# Fitting a minibinder to a hydrogenase maturation protease

How does a small protein hold on to a surface where greasy side chains, charged groups and exposed backbone lie side by side? Covering hydrocarbon pays, but every polar group taken out of water needs a new partner. That is the problem our target, a hydrogenase maturation protease from Pseudomonadota, poses for a 68-residue minibinder.

The target sequence: MPLPPVLVLACGNPSRGDDALGPLLLERLQNWLDGAGLAAGFELIGDFQLQIEHALDLVGRHLVLFIDAGEQTAAPYVFRQARAAGAGAASPSTHALSPEAVLAVLPRIDHEAPPPAFVLCVRGESFALGEGLSAAASSHADAAFELLQFLCRAAERDVWLTRLGAGE

The starting binder: SSLEELALLVMVPRKAIRRLDEVLRESGGRPTPAQRADIERLEAIIEGDYGRRIEPMRAKVLRELAAQ

In silico complex, binder last:
Amino acid sequence: MPLPPVLVLACGNPSRGDDALGPLLLERLQNWLDGAGLAAGFELIGDFQLQIEHALDLVGRHLVLFIDAGEQTAAPYVFRQARAAGAGAASPSTHALSPEAVLAVLPRIDHEAPPPAFVLCVRGESFALGEGLSAAASSHADAAFELLQFLCRAAERDVWLTRLGAGE
Amino acid sequence: SSLEELALLVMVPRKAIRRLDEVLRESGGRPTPAQRADIERLEAIIEGDYGRRIEPMRAKVLRELAAQ
């Protein structure tokens, strides 16, 4: 089986209100890719947070998209490029790594350059344990999903670069 | 490499994590007693793998990267 050229890696804890945005979008995207006949080009991975081992999921990819939620993110979402972080790697920790930190691992483990990578961060309003998704976050997810459909219909680095700053 | 070994170790709990996400979504944040039992069982499987193998290997990988 050939490796799907596009990786979509969404993070969030569905038990914490709007932190469910990542998992929600990933599930919607999987269903849509199946119905659109595009699924073979994509691998979708979910987790509560980014971990060091995700660096190996990046190997051989043509494109990478990280999806998460942020309380400080401009509504409805921010779409930006991620580049490998420079020296000064994150401290040892059980805390989540940033996309930039995960991208920085590849050159250190025998692989050359990290793949082109982008971040879709969706505005969340409340991240309290036990809450469902807020109405505002649901609206932001709908807008973000329209971008996801566009990106996945035209999964090329140069096309994705034209959408930087979308949602702002 | 230790990172490659770690990547293989995490494949097992990924199924449990996916199932846990499904149960949490189905519950809408208010699990029934049966859903709570499933959540606890899945969390125990995930935590067991993390405590025994994954967290020690993550710590090892982070030490190796820091030594570079």

Every structure and binding outcome here is predicted by computer, not measured. Each round mutates the best design so far, the reference, and we keep the mutations only if they improve on it.

## Round 1

Swap Y to L at position 50 and L to W at position 62, and we get a far stronger predicted binder, our new reference.

The starting design has no reliable placement on the target. Now W62, in the binder's third helix, lies against target I52, A90, S91, P92 and L97, a largely nonpolar patch that plausibly suits a broad indole ring. Binder L50 makes no lasting contact, though it may contribute indirectly.

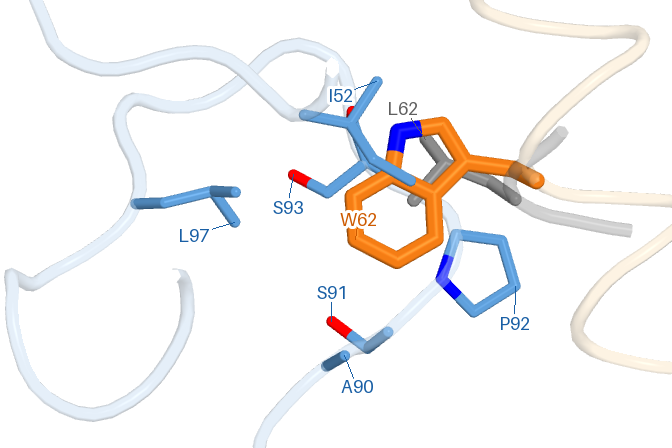
L to W at position 62, old side chain gray and new orange, with target I52, A90, S91, P92, S93 and L97 in blue. Throughout, dashed lines are the polar contacts of just the one model drawn; only those that persist from model to model count as bonds in the text.

## Round 2

The form with R to Q at position 58 and L to F at position 65 is predicted to grip far less tightly.

In the reference's third helix, R58 touches target Q51 and forms a salt bridge with target E53, while L65 meets target I52 and R108. Glutamine removes the charge and phenylalanine adds bulk. Either could explain why the variant cannot be placed reliably.

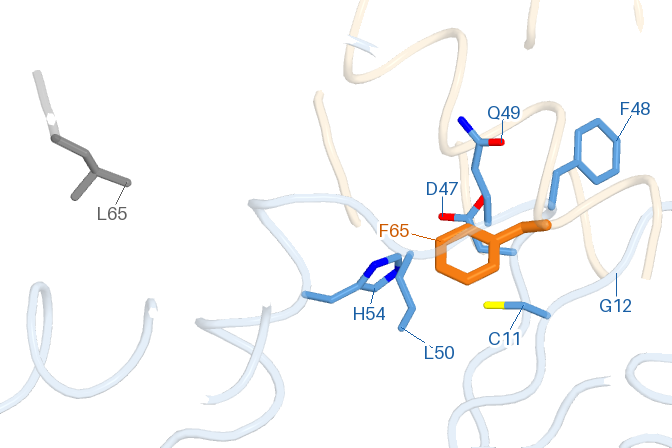
L to F at position 65, overlaid on the reference pose, with target D47, F48 and H54.

## Round 3

Changing R to I at position 18, E to L at 22 and R to N at 58 is expected to leave the design far less able to bind.

In the reference's first helix, R18 rests on target L26 and hydrogen-bonds to the backbone of target L44, while E22 only grazes target E27. Isoleucine's side chain cannot make that bond, and asparagine cannot keep binder R58's salt bridge, so both losses may count.

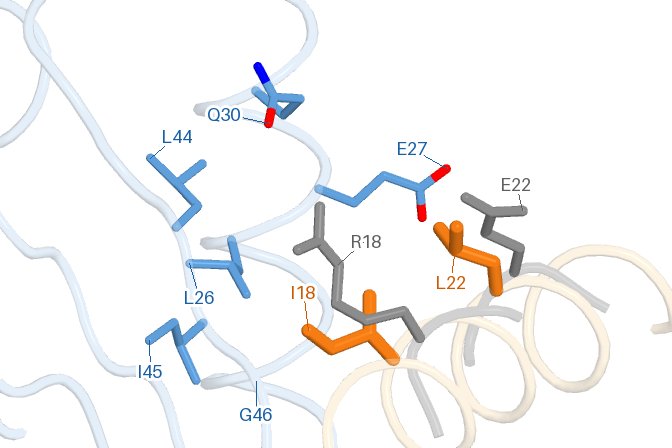
R to I at position 18 and E to L at 22, overlaid on the reference pose, with target L26, E27 and L44.

## Round 4

Judged against the reference, I to V at position 17 with W to F at position 62 confers diminished predicted binding.

Phenylalanine reaches the same target residues as tryptophan. The shorter valine, however, loses isoleucine's contacts with target D47 and F48, and binder R14, D21 and L24 also shed contacts. This suggests a loosened first helix, although the smaller ring may matter too.

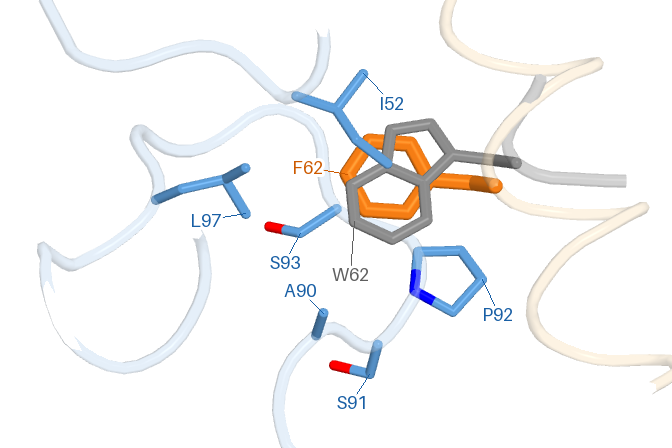
W to F at position 62, with target I52, P92 and L97.

## Round 5

Swap V to I at position 10 and K to V at position 15, and the predicted binding ends up far weaker.

Binder V10 sits against target E53, where an extra carbon might crowd. Binder K15 has no regular partner on the target, but valine is a poorer helix former. The contacts alone do not explain so large a loss.

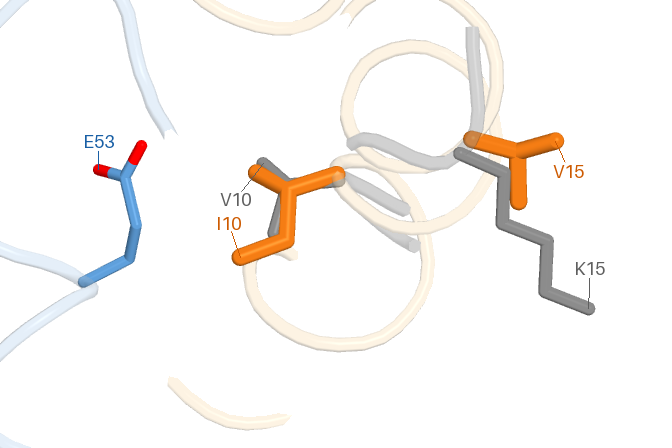
V to I at position 10 and K to V at 15, with target E53.

## Round 6

The form with R to K at position 25 and L to I at position 65 has a far looser computed grip.

Binder R25 pairs with target E27, and lysine keeps the charge with less reach. Isoleucine branches nearer the backbone than binder L65 does, perhaps spoiling the fit against target I52 and R108. Even these conservative mutations leave no dependable binding arrangement.

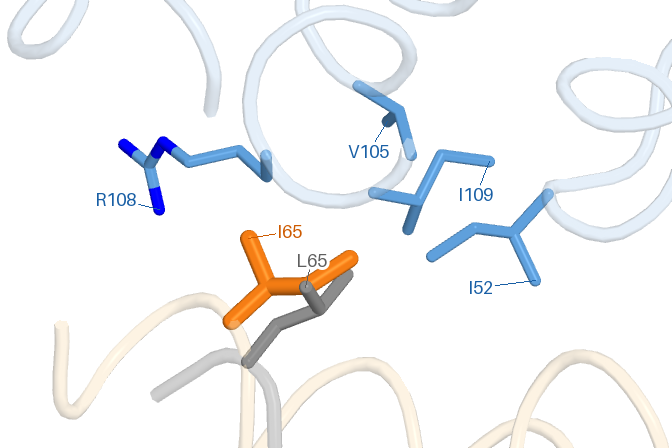
L to I at position 65, with target I52 and R108.

## Round 7

Changing D to E at position 21 and L to V at position 65 is predicted to leave the design much less able to bind.

Binder residue 21 keeps target P14 but loses P23. Valine keeps target R108 but no longer reaches I52. Binder R14 also leaves target I45, and binder R18 loses its hydrogen bond, so the disturbance appears to spread.

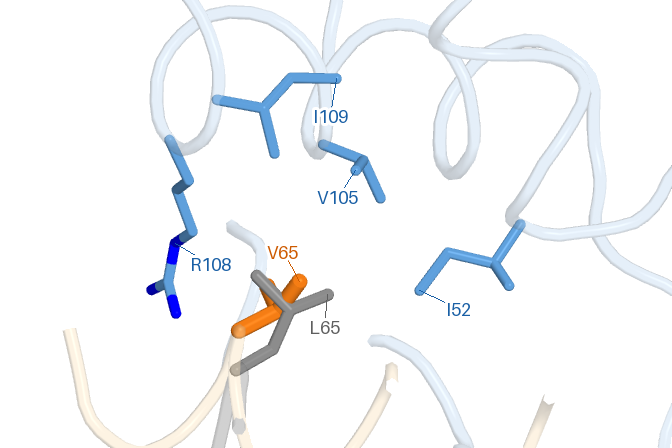
L to V at position 65, with target I52 and R108.

## Round 8

Against the reference, R to W at position 58, L to Q at 65 and A to D at 66 confer sharply diminished predicted binding.

Tryptophan cannot form a salt bridge with target E53, and glutamine is a polar replacement beside target I52. Binder A66 only brushes target R108, and without a trustworthy structure we cannot tell what aspartate does in its place.

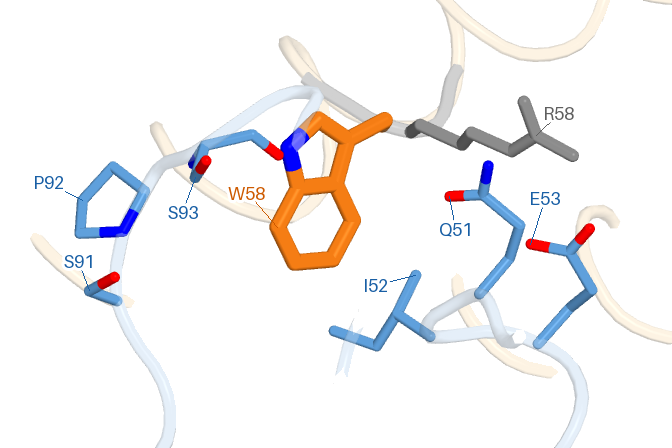
R to W at position 58, overlaid on the reference pose, with target Q51 and E53.

## Round 9

Swap E to D at position 22 and R to I at position 58, and we have a far weaker predicted binder.

Binder E22 hardly meets the target, so suspicion falls on losing R58's positive charge opposite target E53. Aspartate may also destabilize the first helix.

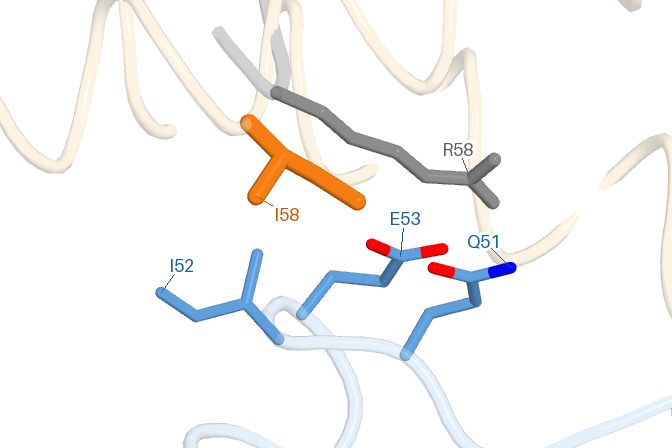
R to I at position 58, overlaid on the reference pose, with target Q51, I52 and E53.

## Round 10

The form with L to M at position 20, R to H at 58 and W to Q at 62 is modelled as gripping far less tightly.

Binder L20 only skims target F48. The likelier costs are a mostly neutral histidine facing target E53, and a polar amide replacing the ring that covers target I52, P92 and L97.

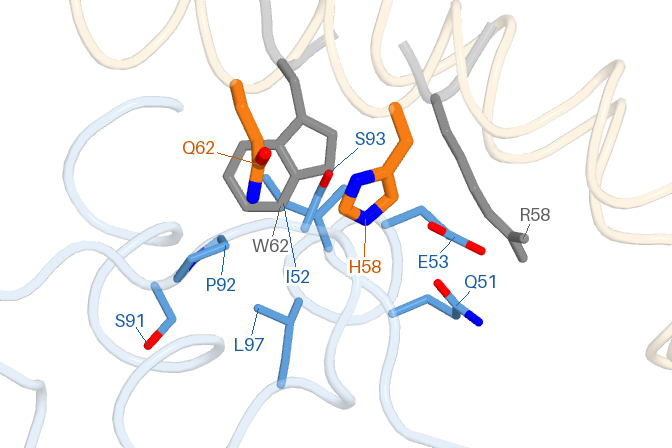
W to Q at position 62 and R to H at 58, with target I52, E53 and P92.

## Round 11

Changing P to V at position 56, E to D at 64 and A to D at 66 is expected to leave the design better able to bind. This becomes the reference.

Binder D66 turns a glancing contact with target R108 into a salt bridge. Binder positions 56 and 64 stay off the target, though removing proline may steady the third helix. Elsewhere, binder R14 gains a hydrogen bond to target H54 and binder L24 meets target S15, while binder R18 loses its bond to target L44. We cannot divide the credit.

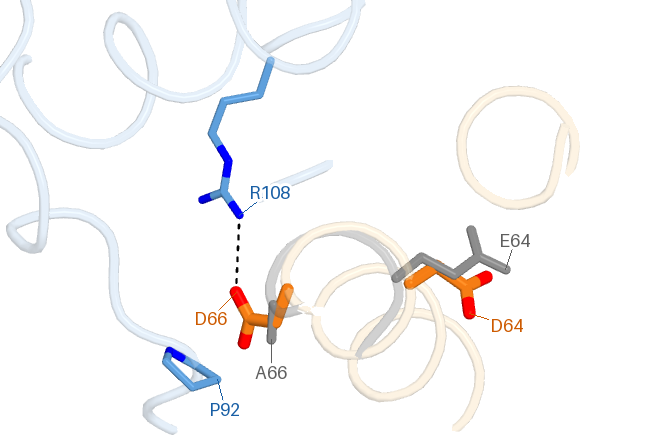
A to D at position 66 and E to D at 64, with target P92 and R108.

## Round 12

Judged against this reference, R to W at position 14 with Q to E at position 68 confers greatly diminished predicted binding.

Binder R14 does several jobs, touching target I45, hydrogen-bonding to target H54 and pairing with target D57. A rigid, neutral indole probably cannot do them all. Binder Q68, at the chain's end, merely grazes target R108.

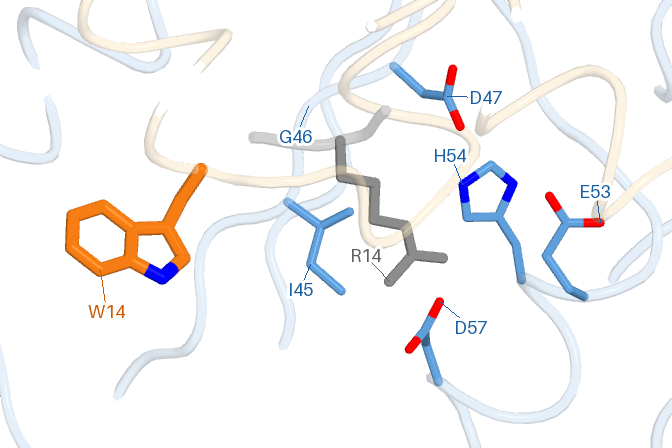
R to W at position 14, overlaid on the reference pose, with target I45, H54 and D57.

## Round 13

Swap L to F at position 6 and R to K at position 14, and the computed binding is far weaker.

Lysine keeps the charge, so arginine's reach and forked hydrogen-bonding tip may be what target H54 and D57 need. Alternatively, phenylalanine may crowd target E53, where binder L6 rests.

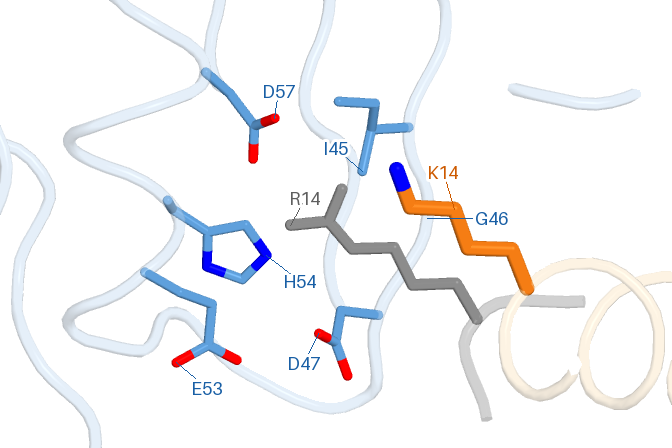
R to K at position 14, overlaid on the reference pose, with target H54 and D57.

## Round 14

The form with L to T at position 3 and I to L at both 45 and 54 is predicted to hold far less tightly.

Binder L3 nestles against target E53, L56 and I109, and small, polar threonine would cover that mostly greasy spot poorly. The other mutations lie off the interface, but could alter the binder's own packing.

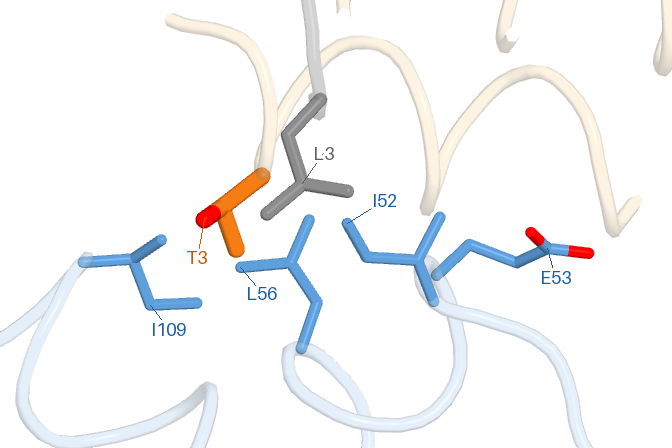
L to T at position 3, overlaid on the reference pose, with target E53, L56 and I109.

## Round 15

Changing L to T at position 3 and K to A at position 60 is expected to leave the design far less able to bind.

Binder K60 has no persistent target contact. Threonine has now fared badly with different companions, which strengthens the case for leucine beside target L56 and I109 without proving it.

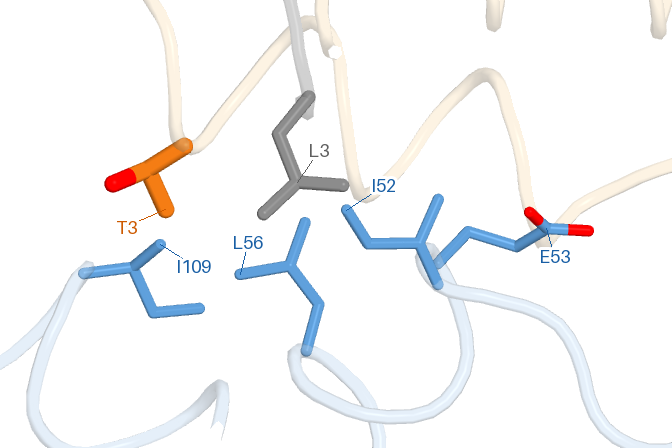
L to T at position 3, overlaid on the reference pose, with target I52, L56 and I109.

## Round 16

Against the reference, S to A at position 2 with D to Q at position 21 confers improved predicted binding, and we keep both.

Binder D21 touches target P14 and P23. Glutamine retains those contacts, adds target D47 and F48, and hydrogen-bonds to the backbone of target G12 and D47. Its neutral amide can donate hydrogen bonds, unlike aspartate or round 7's glutamate, which plausibly explains the gain. Binder R18 also regains its bond to target L44. Binder A2 stays off the target, though an indirect effect is possible.

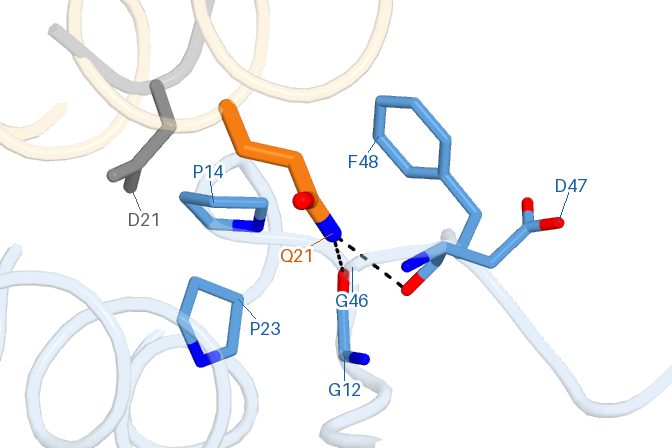
D to Q at position 21, with target G12, P14, P23, D47 and F48.

## What this target wants

The best design comes from round 16 and is predicted to bind far better than the start. It carries the mutations of rounds 1, 11 and 16.

Its sequence: SALEELALLVMVPRKAIRRLQEVLRESGGRPTPAQRADIERLEAIIEGDLGRRIEVMRAKVWRDLDAQ

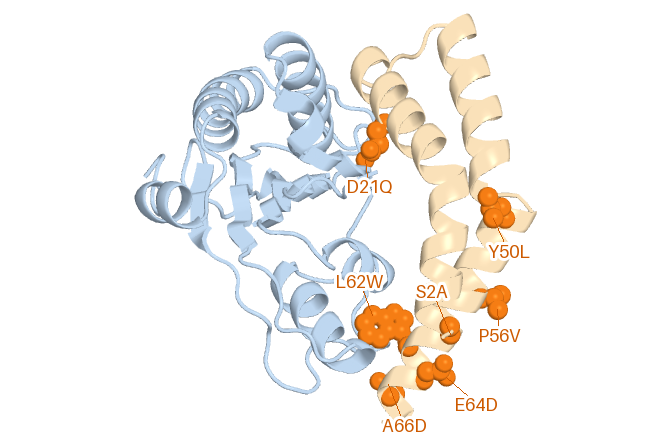
The final complex, target pale blue and binder pale orange, with side chains that differ from the start as orange spheres.

Since no mutation is tested alone, our lessons are inferences. Along the binder's first helix, the predictions favor leucine at 3 against target L56 and I109, isoleucine at 17 against target F48, and glutamine at 21 for the target's backbone. They favor arginines at 14, 18 and 25, facing target D57, the L44 backbone and E27 respectively.

Along the third helix, they favor arginine at 58 for target E53, a large aromatic at 62, preferably tryptophan, and leucine at 65 against target I52 and R108. Aspartate at 66 is a less certain preference: in the final complex it lies against target P92, without its earlier salt bridge.

The predictions discourage replacing those arginines, even with lysine, and shrinking, reshaping or adding polarity to the hydrophobic side chains that carry the interface.